The target was a DUF1450 domain-containing protein from Peptostreptococcaceae, possibly one domain of it: MINLVRACPYCSNVDMDKLEEVVGKEKVQRGCIGQCRAYKKEAVVKVDGLLTIKQSQEELFEELSK

We started from this 83-residue minibinder: SEDDIVDIISQFPSSARKEAAKAYKKAKKKGNSKEGIDKFIFTLAVLTGGKKIELIQKLDKGLNELLEEDEEALDKFIDKLAS

This is the structural model for those sequences.
Amino acid sequence: MINLVRACPYCSNVDMDKLEEVVGKEKVQRGCIGQCRAYKKEAVVKVDGLLTIKQSQEELFEELSK
Amino acid sequence: SEDDIVDIISQFPSSARKEAAKAYKKAKKKGNSKEGIDKFIFTLAVLTGGKKIELIQKLDKGLNELLEEDEEALDKFIDKLAS
Repeated sequence: MINLVRACPYCSNVDMDKLEEVVGKEKVQRGCIGQCRAYKKEAVVKVDGLLTIKQSQEELFEELSK
Repeated sequence: SEDDIVDIISQFPSSARKEAAKAYKKAKKKGNSKEGIDKFIFTLAVLTGGKKIELIQKLDKGLNELLEEDEEALDKFIDKLAS
């Protein structure tokens, strides 16, 4: 069960509104995850404090929906 | 485990491991061990051009687990890489 997803609204390559739809608005925290600009097109977030990196936000959303 | 972390880190260039360990120590001094891990991982990602994504994620998980179990063990591991 996912408790918190932290994602940068500028460099994560993830649409924040869509992320909120997938995991629930109350579970999304917008903010720096310390990985700014390390990844060009990959979707990069922290899920319960751990890095999760996928080739696209669609792959990320698929993973988070499981 | 520490053994899994050692195996993963061995797949990165020696100079990259050393720079990441130095970045960890600098970030921890200003903040905390979690910020240290973030800077360690960031440094490896930058120096390898973002190409080792699966290893980066496994290493991030392993370092955070080690921190939760034994922060001193993490610091010793980092010191070995920085030396």

Everything said here about structures and binding comes from computation, not measurement.

The site combined target loop residues, including Gln35, Ala38 and Tyr39, with strand residues Lys46 and Leu50 to Ile53. The binder's helix 3 lay mainly against the loop, and its helix 4 along the strand. Each mutant was compared with the parent sequence, the best design at that point.

## Mutant 1: Phe42Trp

For Phe42Trp, the model expected binding to rise. On helix 3, phenylalanine had rested against target Gln35 and Ala38. Tryptophan kept the Gln35 contact and hydrogen-bonded to the backbone of target Cys36, while binder Val46 picked up Ala38. The indole NH, a donor that phenylalanine lacks, probably helped. This became the parent sequence.

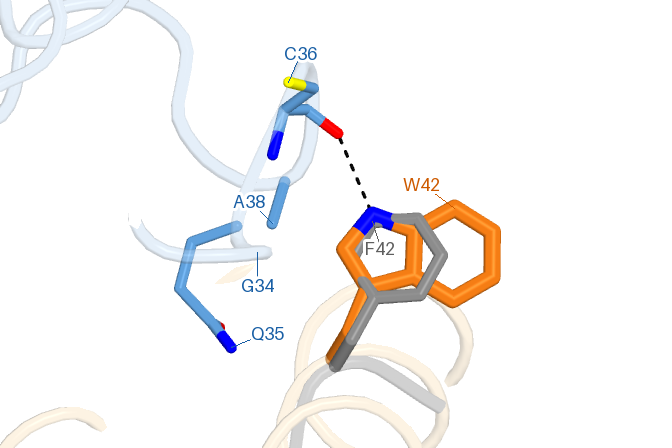
Phe42Trp beside target Gln35, Cys36 and Ala38, with the old side chain gray, the new one orange and the target's residues blue. In every panel, a dashed line is a polar contact in that particular model; only those that persist from model to model count as bonds in the text.

## Mutant 2: Asp38Tyr

Asp38Tyr was very harmful to predicted binding. This helix 3 aspartate had made a salt bridge with target Lys46 and a backbone hydrogen bond with target Gln35. The mutant could not be placed reliably, perhaps because a neutral ring cannot replace that charge pair. We kept the parent sequence.

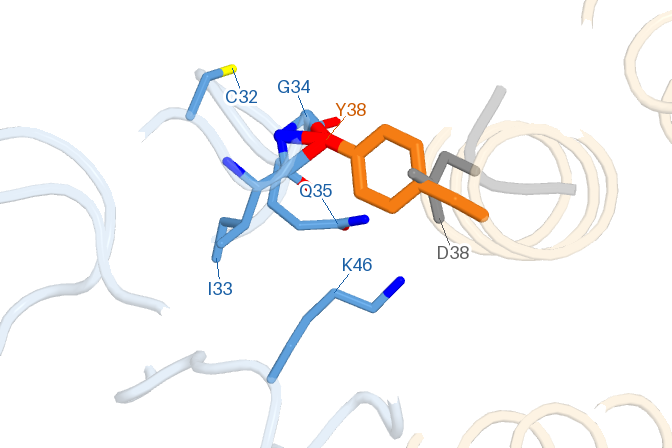
Asp38Tyr with target Gly34, Gln35 and Lys46.

## Mutant 3: Trp42Asp and Ile53His

Per the model, Trp42Asp with Ile53His probably lowered affinity sharply. Trp42 had engaged target Gln35 and Cys36, while binder Ile53, on helix 4, had met target Glu42 and Ile53. Both replacements were more polar, but without a dependable complex we could not apportion blame. Neither was retained.

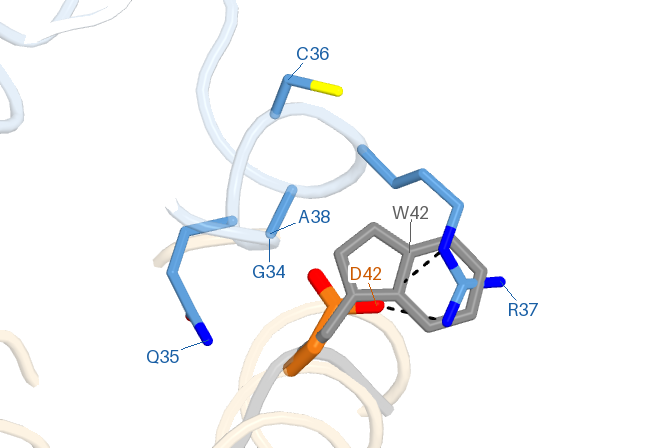
Trp42Asp with target Gln35, Cys36 and Ala38.

## Mutant 4: Asp60Ser

The predicted change for Asp60Ser was a large decrease in binding. From helix 4, aspartate had lain against target Leu51 and hydrogen-bonded to its backbone. Serine, probably too short, only grazed it. New contacts from binder Ile41 and Ile53 evidently did not compensate, so aspartate stayed.

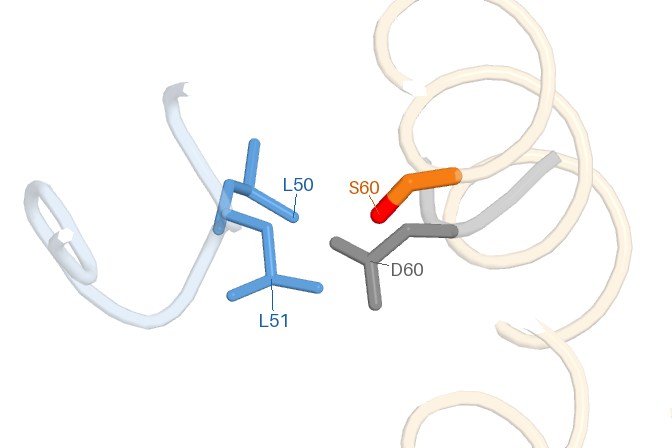
Asp60Ser with target Leu50 and Leu51.

## Mutant 5: Asp3Ser and Asn64His

Next came Asp3Ser with Asn64His, giving a tighter predicted binder than the parent sequence. Position 3, on helix 1, had no lasting target contact before or after. On helix 4, histidine met target Leu50 as asparagine had. Its ring may cover leucine better, but neither mutation was tested alone. Both were carried forward.

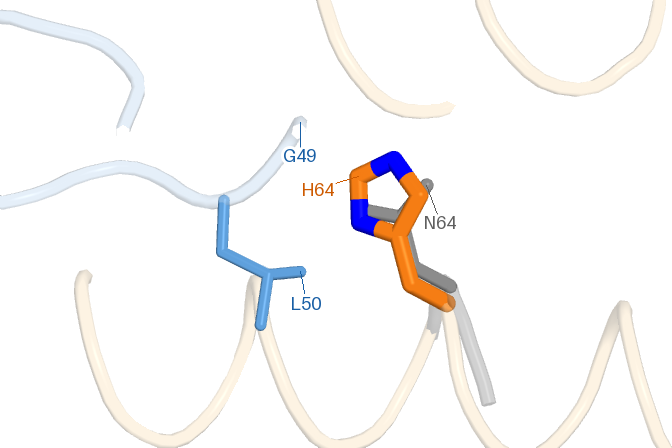
Asn64His with target Gly49 and Leu50.

## Mutant 6: Ile41Leu

With Ile41Leu, the model expected stronger binding. In this background, both residues only brushed target Gln35 and Leu51 from helix 3. Elsewhere, binder Ile53 traded target Glu42 for Tyr39, and binder Asp60 gained target Leu50. The benefit may thus have been indirect, through the seating of the helices. Leucine joined the parent sequence.

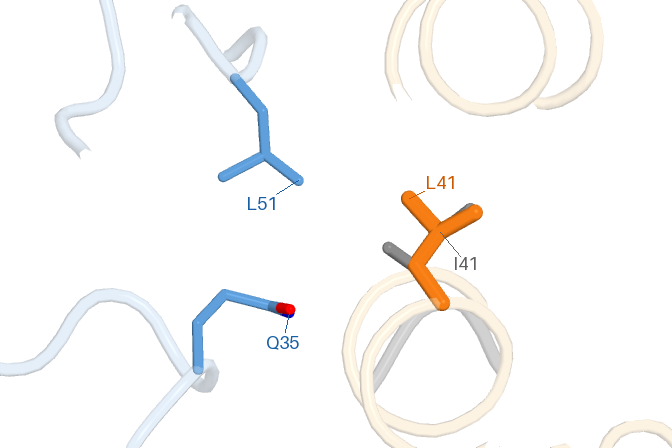
Ile41Leu with target Gln35 and Leu51.

## Mutant 7: Asp38Met and Lys61Ala

Asp38Met with Lys61Ala did great harm to modelled binding, leaving no trustworthy complex. Lys61, on helix 4, had hardly reached target Leu50. Methionine, like tyrosine earlier, removed the charge facing target Lys46, making it the likelier cause, though this pair could not prove it. Both were dropped.

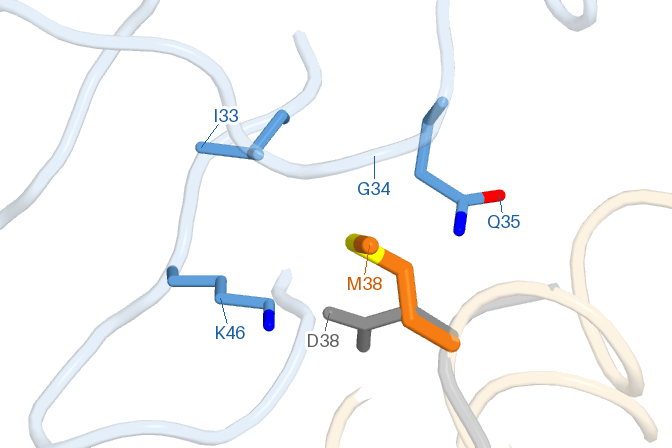
Asp38Met, overlaid on the parent's pose, with target Gln35 and Lys46.

## Mutant 8: Ile53Leu

According to the model, Ile53Leu probably left affinity about the same. Leucine kept the contacts with target Tyr39 and Ile53 and added target Glu42, while binder Lys61 settled against target Leu50. A similarly sized aliphatic residue apparently served equally well. The parent sequence stood.

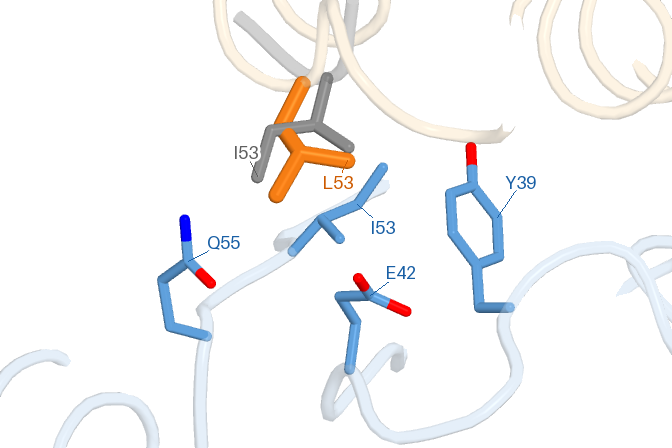
Ile53Leu with target Tyr39, Glu42 and Ile53.

## Mutant 9: Trp42Ala and Ile53Met

For Trp42Ala with Ile53Met, the predicted change was a steep drop in binding, and the placement was uncertain. Alanine lacked the ring that had met target Gln35 and Cys36, and methionine put a flexible chain at the position facing target Tyr39 and Ile53. Either could have mattered, and we kept neither.

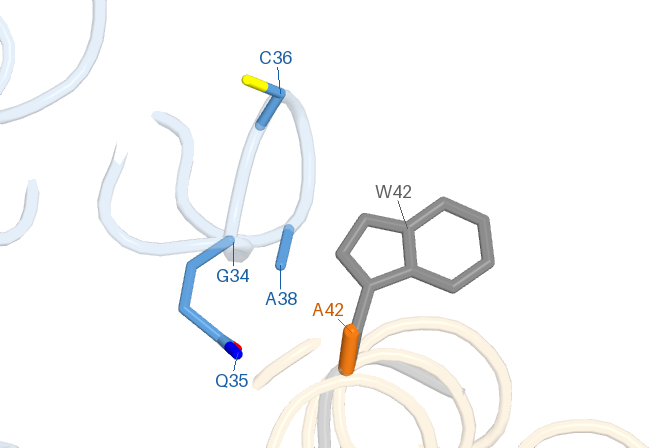
Trp42Ala, overlaid on the parent's pose, with target Gln35 and Cys36.

## Mutant 10: Ala45Tyr

We then evaluated Ala45Tyr, a far looser predicted binder than the parent sequence. Alanine on helix 3 had sat against target Tyr39. No credible arrangement emerged with tyrosine, suggesting too little room for a second ring. Alanine remained.

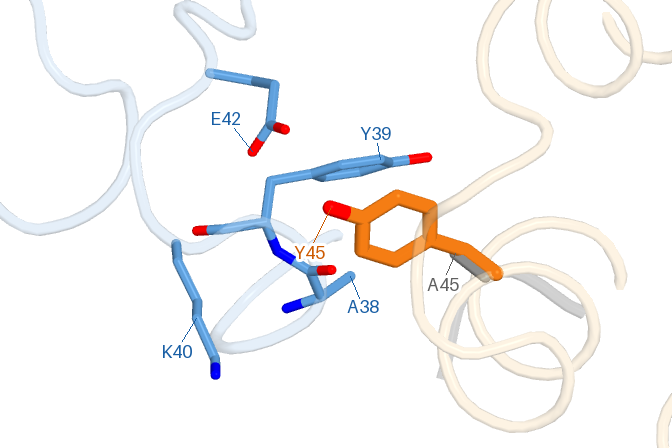
Ala45Tyr, overlaid on the parent's pose, with target Ala38 and Tyr39.

## Mutant 11: Gly50Lys

For Gly50Lys, the model expected binding to hold. This loop glycine had skimmed target Ala38 and Tyr39. Lysine formed a salt bridge with target Glu42, while binder Ile53 lost target Tyr39. The changes may have cancelled, or the charge pair may have been worth little in water. Glycine stayed.

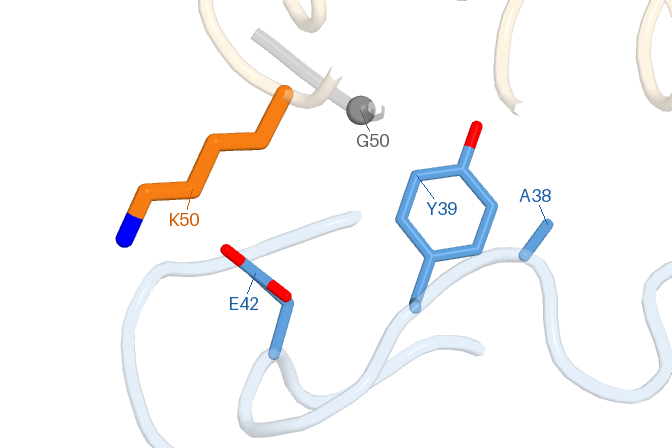
Gly50Lys with target Ala38, Tyr39 and Glu42.

## Mutant 12: Glu19Gln and Gln57Asn

Glu19Gln with Gln57Asn was severely detrimental to predicted binding, yielding no reliable complex. Glu19, on helix 2, had no stable target contact. Gln57, on helix 4, had lain against target Thr52 and Ile53 and hydrogen-bonded to the latter's backbone. Asparagine, one carbon shorter, may have fallen short, though it was not tested alone. Both were discarded.

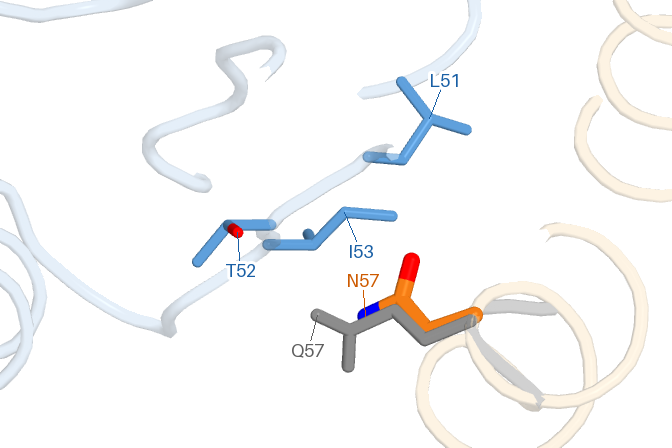
Gln57Asn, overlaid on the parent's pose, with target Thr52 and Ile53.

## Mutant 13: Ile56Tyr

In the model, Ile56Tyr probably made little difference to affinity. From helix 4, tyrosine made fuller contact with target Tyr39 and Ile53 than isoleucine had, and binder Leu41 gained target Leu51. However, binder Ile53 lost target Tyr39 and Asp60 lost target Leu50. Contact seemed merely redistributed, and the parent sequence stood.

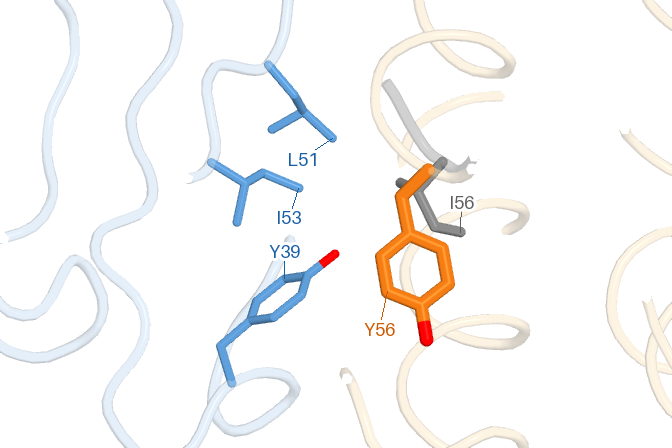
Ile56Tyr with target Tyr39, Leu51 and Ile53.

## Mutant 14: Gln57Tyr and His64Ser

The computed change for Gln57Tyr with His64Ser was a large loss of binding. Tyrosine removed the amide facing the target's Ile53 backbone, and serine removed the ring beside target Leu50. With the placement in doubt, we could not separate the two, and neither was kept.

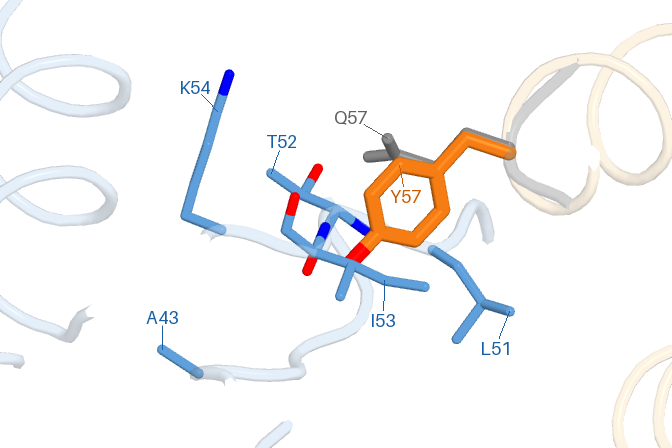
Gln57Tyr, overlaid on the parent's pose, with target Thr52 and Ile53.

## Mutant 15: Lys61Arg

Lys61Arg gave a binder predicted to be about as tight as the parent sequence. Arginine kept the positive charge and leaned on target Leu50, which lysine had scarcely reached. That extra contact apparently added little, so lysine stayed.

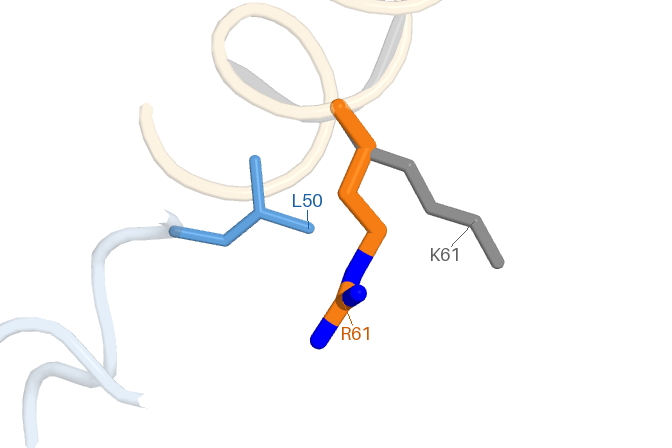
Lys61Arg with target Leu50.

## Mutant 16: Ile53Phe

For Ile53Phe, the model expected binding to fall steeply, and it could not settle on a complex. Isoleucine and leucine had both fitted against target Tyr39 and Ile53, so the rigid, larger ring was probably the wrong shape. We kept isoleucine.

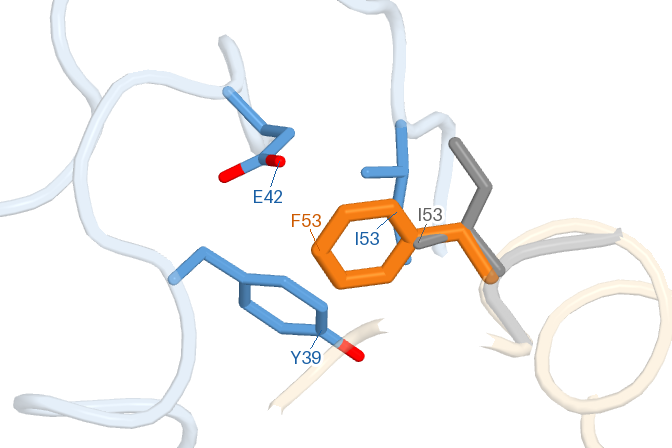
Ile53Phe, overlaid on the parent's pose, with target Tyr39, Glu42 and Ile53.

## Mutant 17: Leu41Phe and Val46Ser

Leu41Phe with Val46Ser badly hurt predicted binding. Phenylalanine met target Leu51 more fully, but serine, also on helix 3, nearly lost valine's contact with target Ala38, and binder Asp60 lost target Leu50. Either ring crowding or reduced nonpolar cover could explain this. Neither mutation was retained.

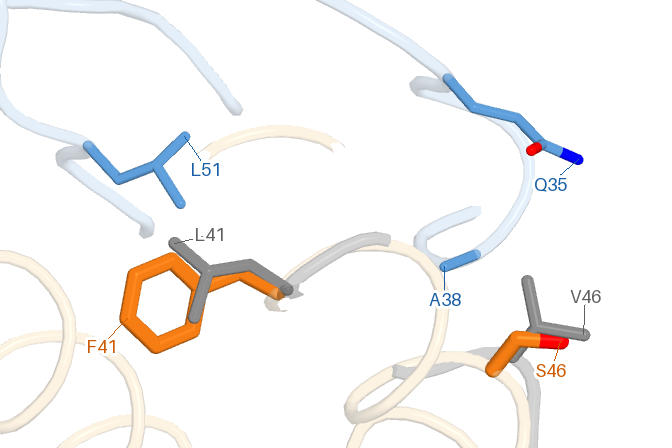
Leu41Phe and Val46Ser with target Gln35, Ala38 and Leu51.

## Mutant 18: Ala45Ile and Gln57His

Per the model, Ala45Ile with Gln57His probably weakened affinity greatly, and no convincing complex formed. Isoleucine added bulk facing target Tyr39, while histidine may have missed glutamine's hydrogen bond to the target's Ile53 backbone. Their effects were inseparable, and both were dropped.

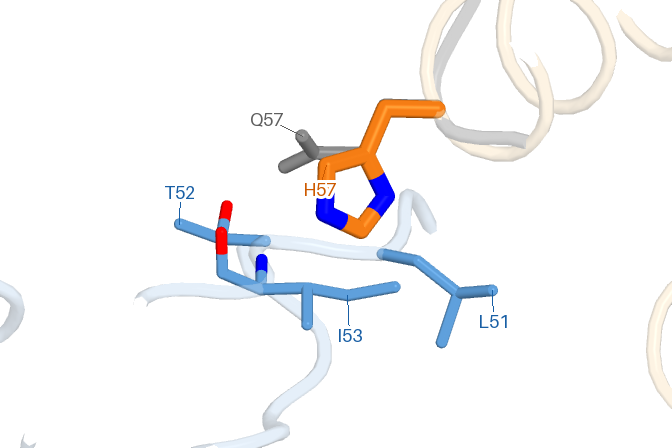
Gln57His, overlaid on the parent's pose, with target Thr52 and Ile53.

## What this target wanted

The best design was mutant 6, carrying Asp3Ser, Ile41Leu, Phe42Trp and Asn64His. It had a confidently modelled interface and was predicted to bind far better than the start.

Its sequence was: SESDIVDIISQFPSSARKEAAKAYKKAKKKGNSKEGIDKFLWTLAVLTGGKKIELIQKLDKGLHELLEEDEEALDKFIDKLAS

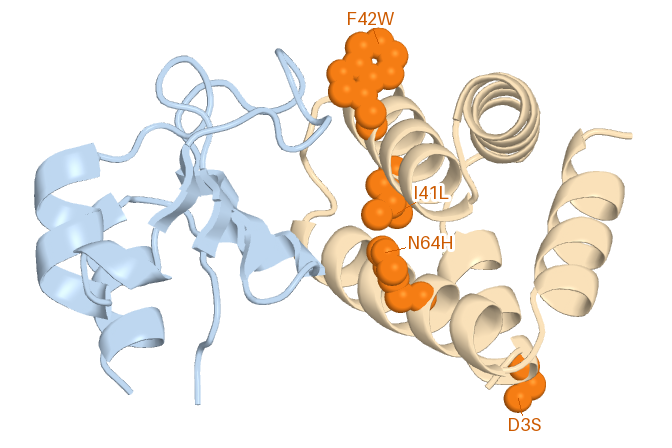
The final complex, with the target pale blue, the binder pale orange and side chains that differ from the start as orange spheres.

On the binder's helix 3, the predictions favored an acidic Asp38 facing target Lys46, Trp42 bonding to the target's Cys36 backbone, and a small Ala45 against target Tyr39. Leucine was preferred to isoleucine at 41, and nonpolar Val46 covered target Ala38.

On helix 4, they favored isoleucine or leucine at 53, with Gln57 and Asp60 reaching the backbone of target Ile53 and Leu51, and His64 beside target Leu50. The evidence for Val46, Gln57 and His64 came only from paired mutations.

They argued against losing the charge at binder position 38, shortening 60, or putting an aromatic ring at 45 or 53. Extra contacts from 50, 56 or 61 brought no clear predicted gain. Above all, the predictions favored polar groups that reach the target's backbone, flanked by nonpolar side chains sized to fit.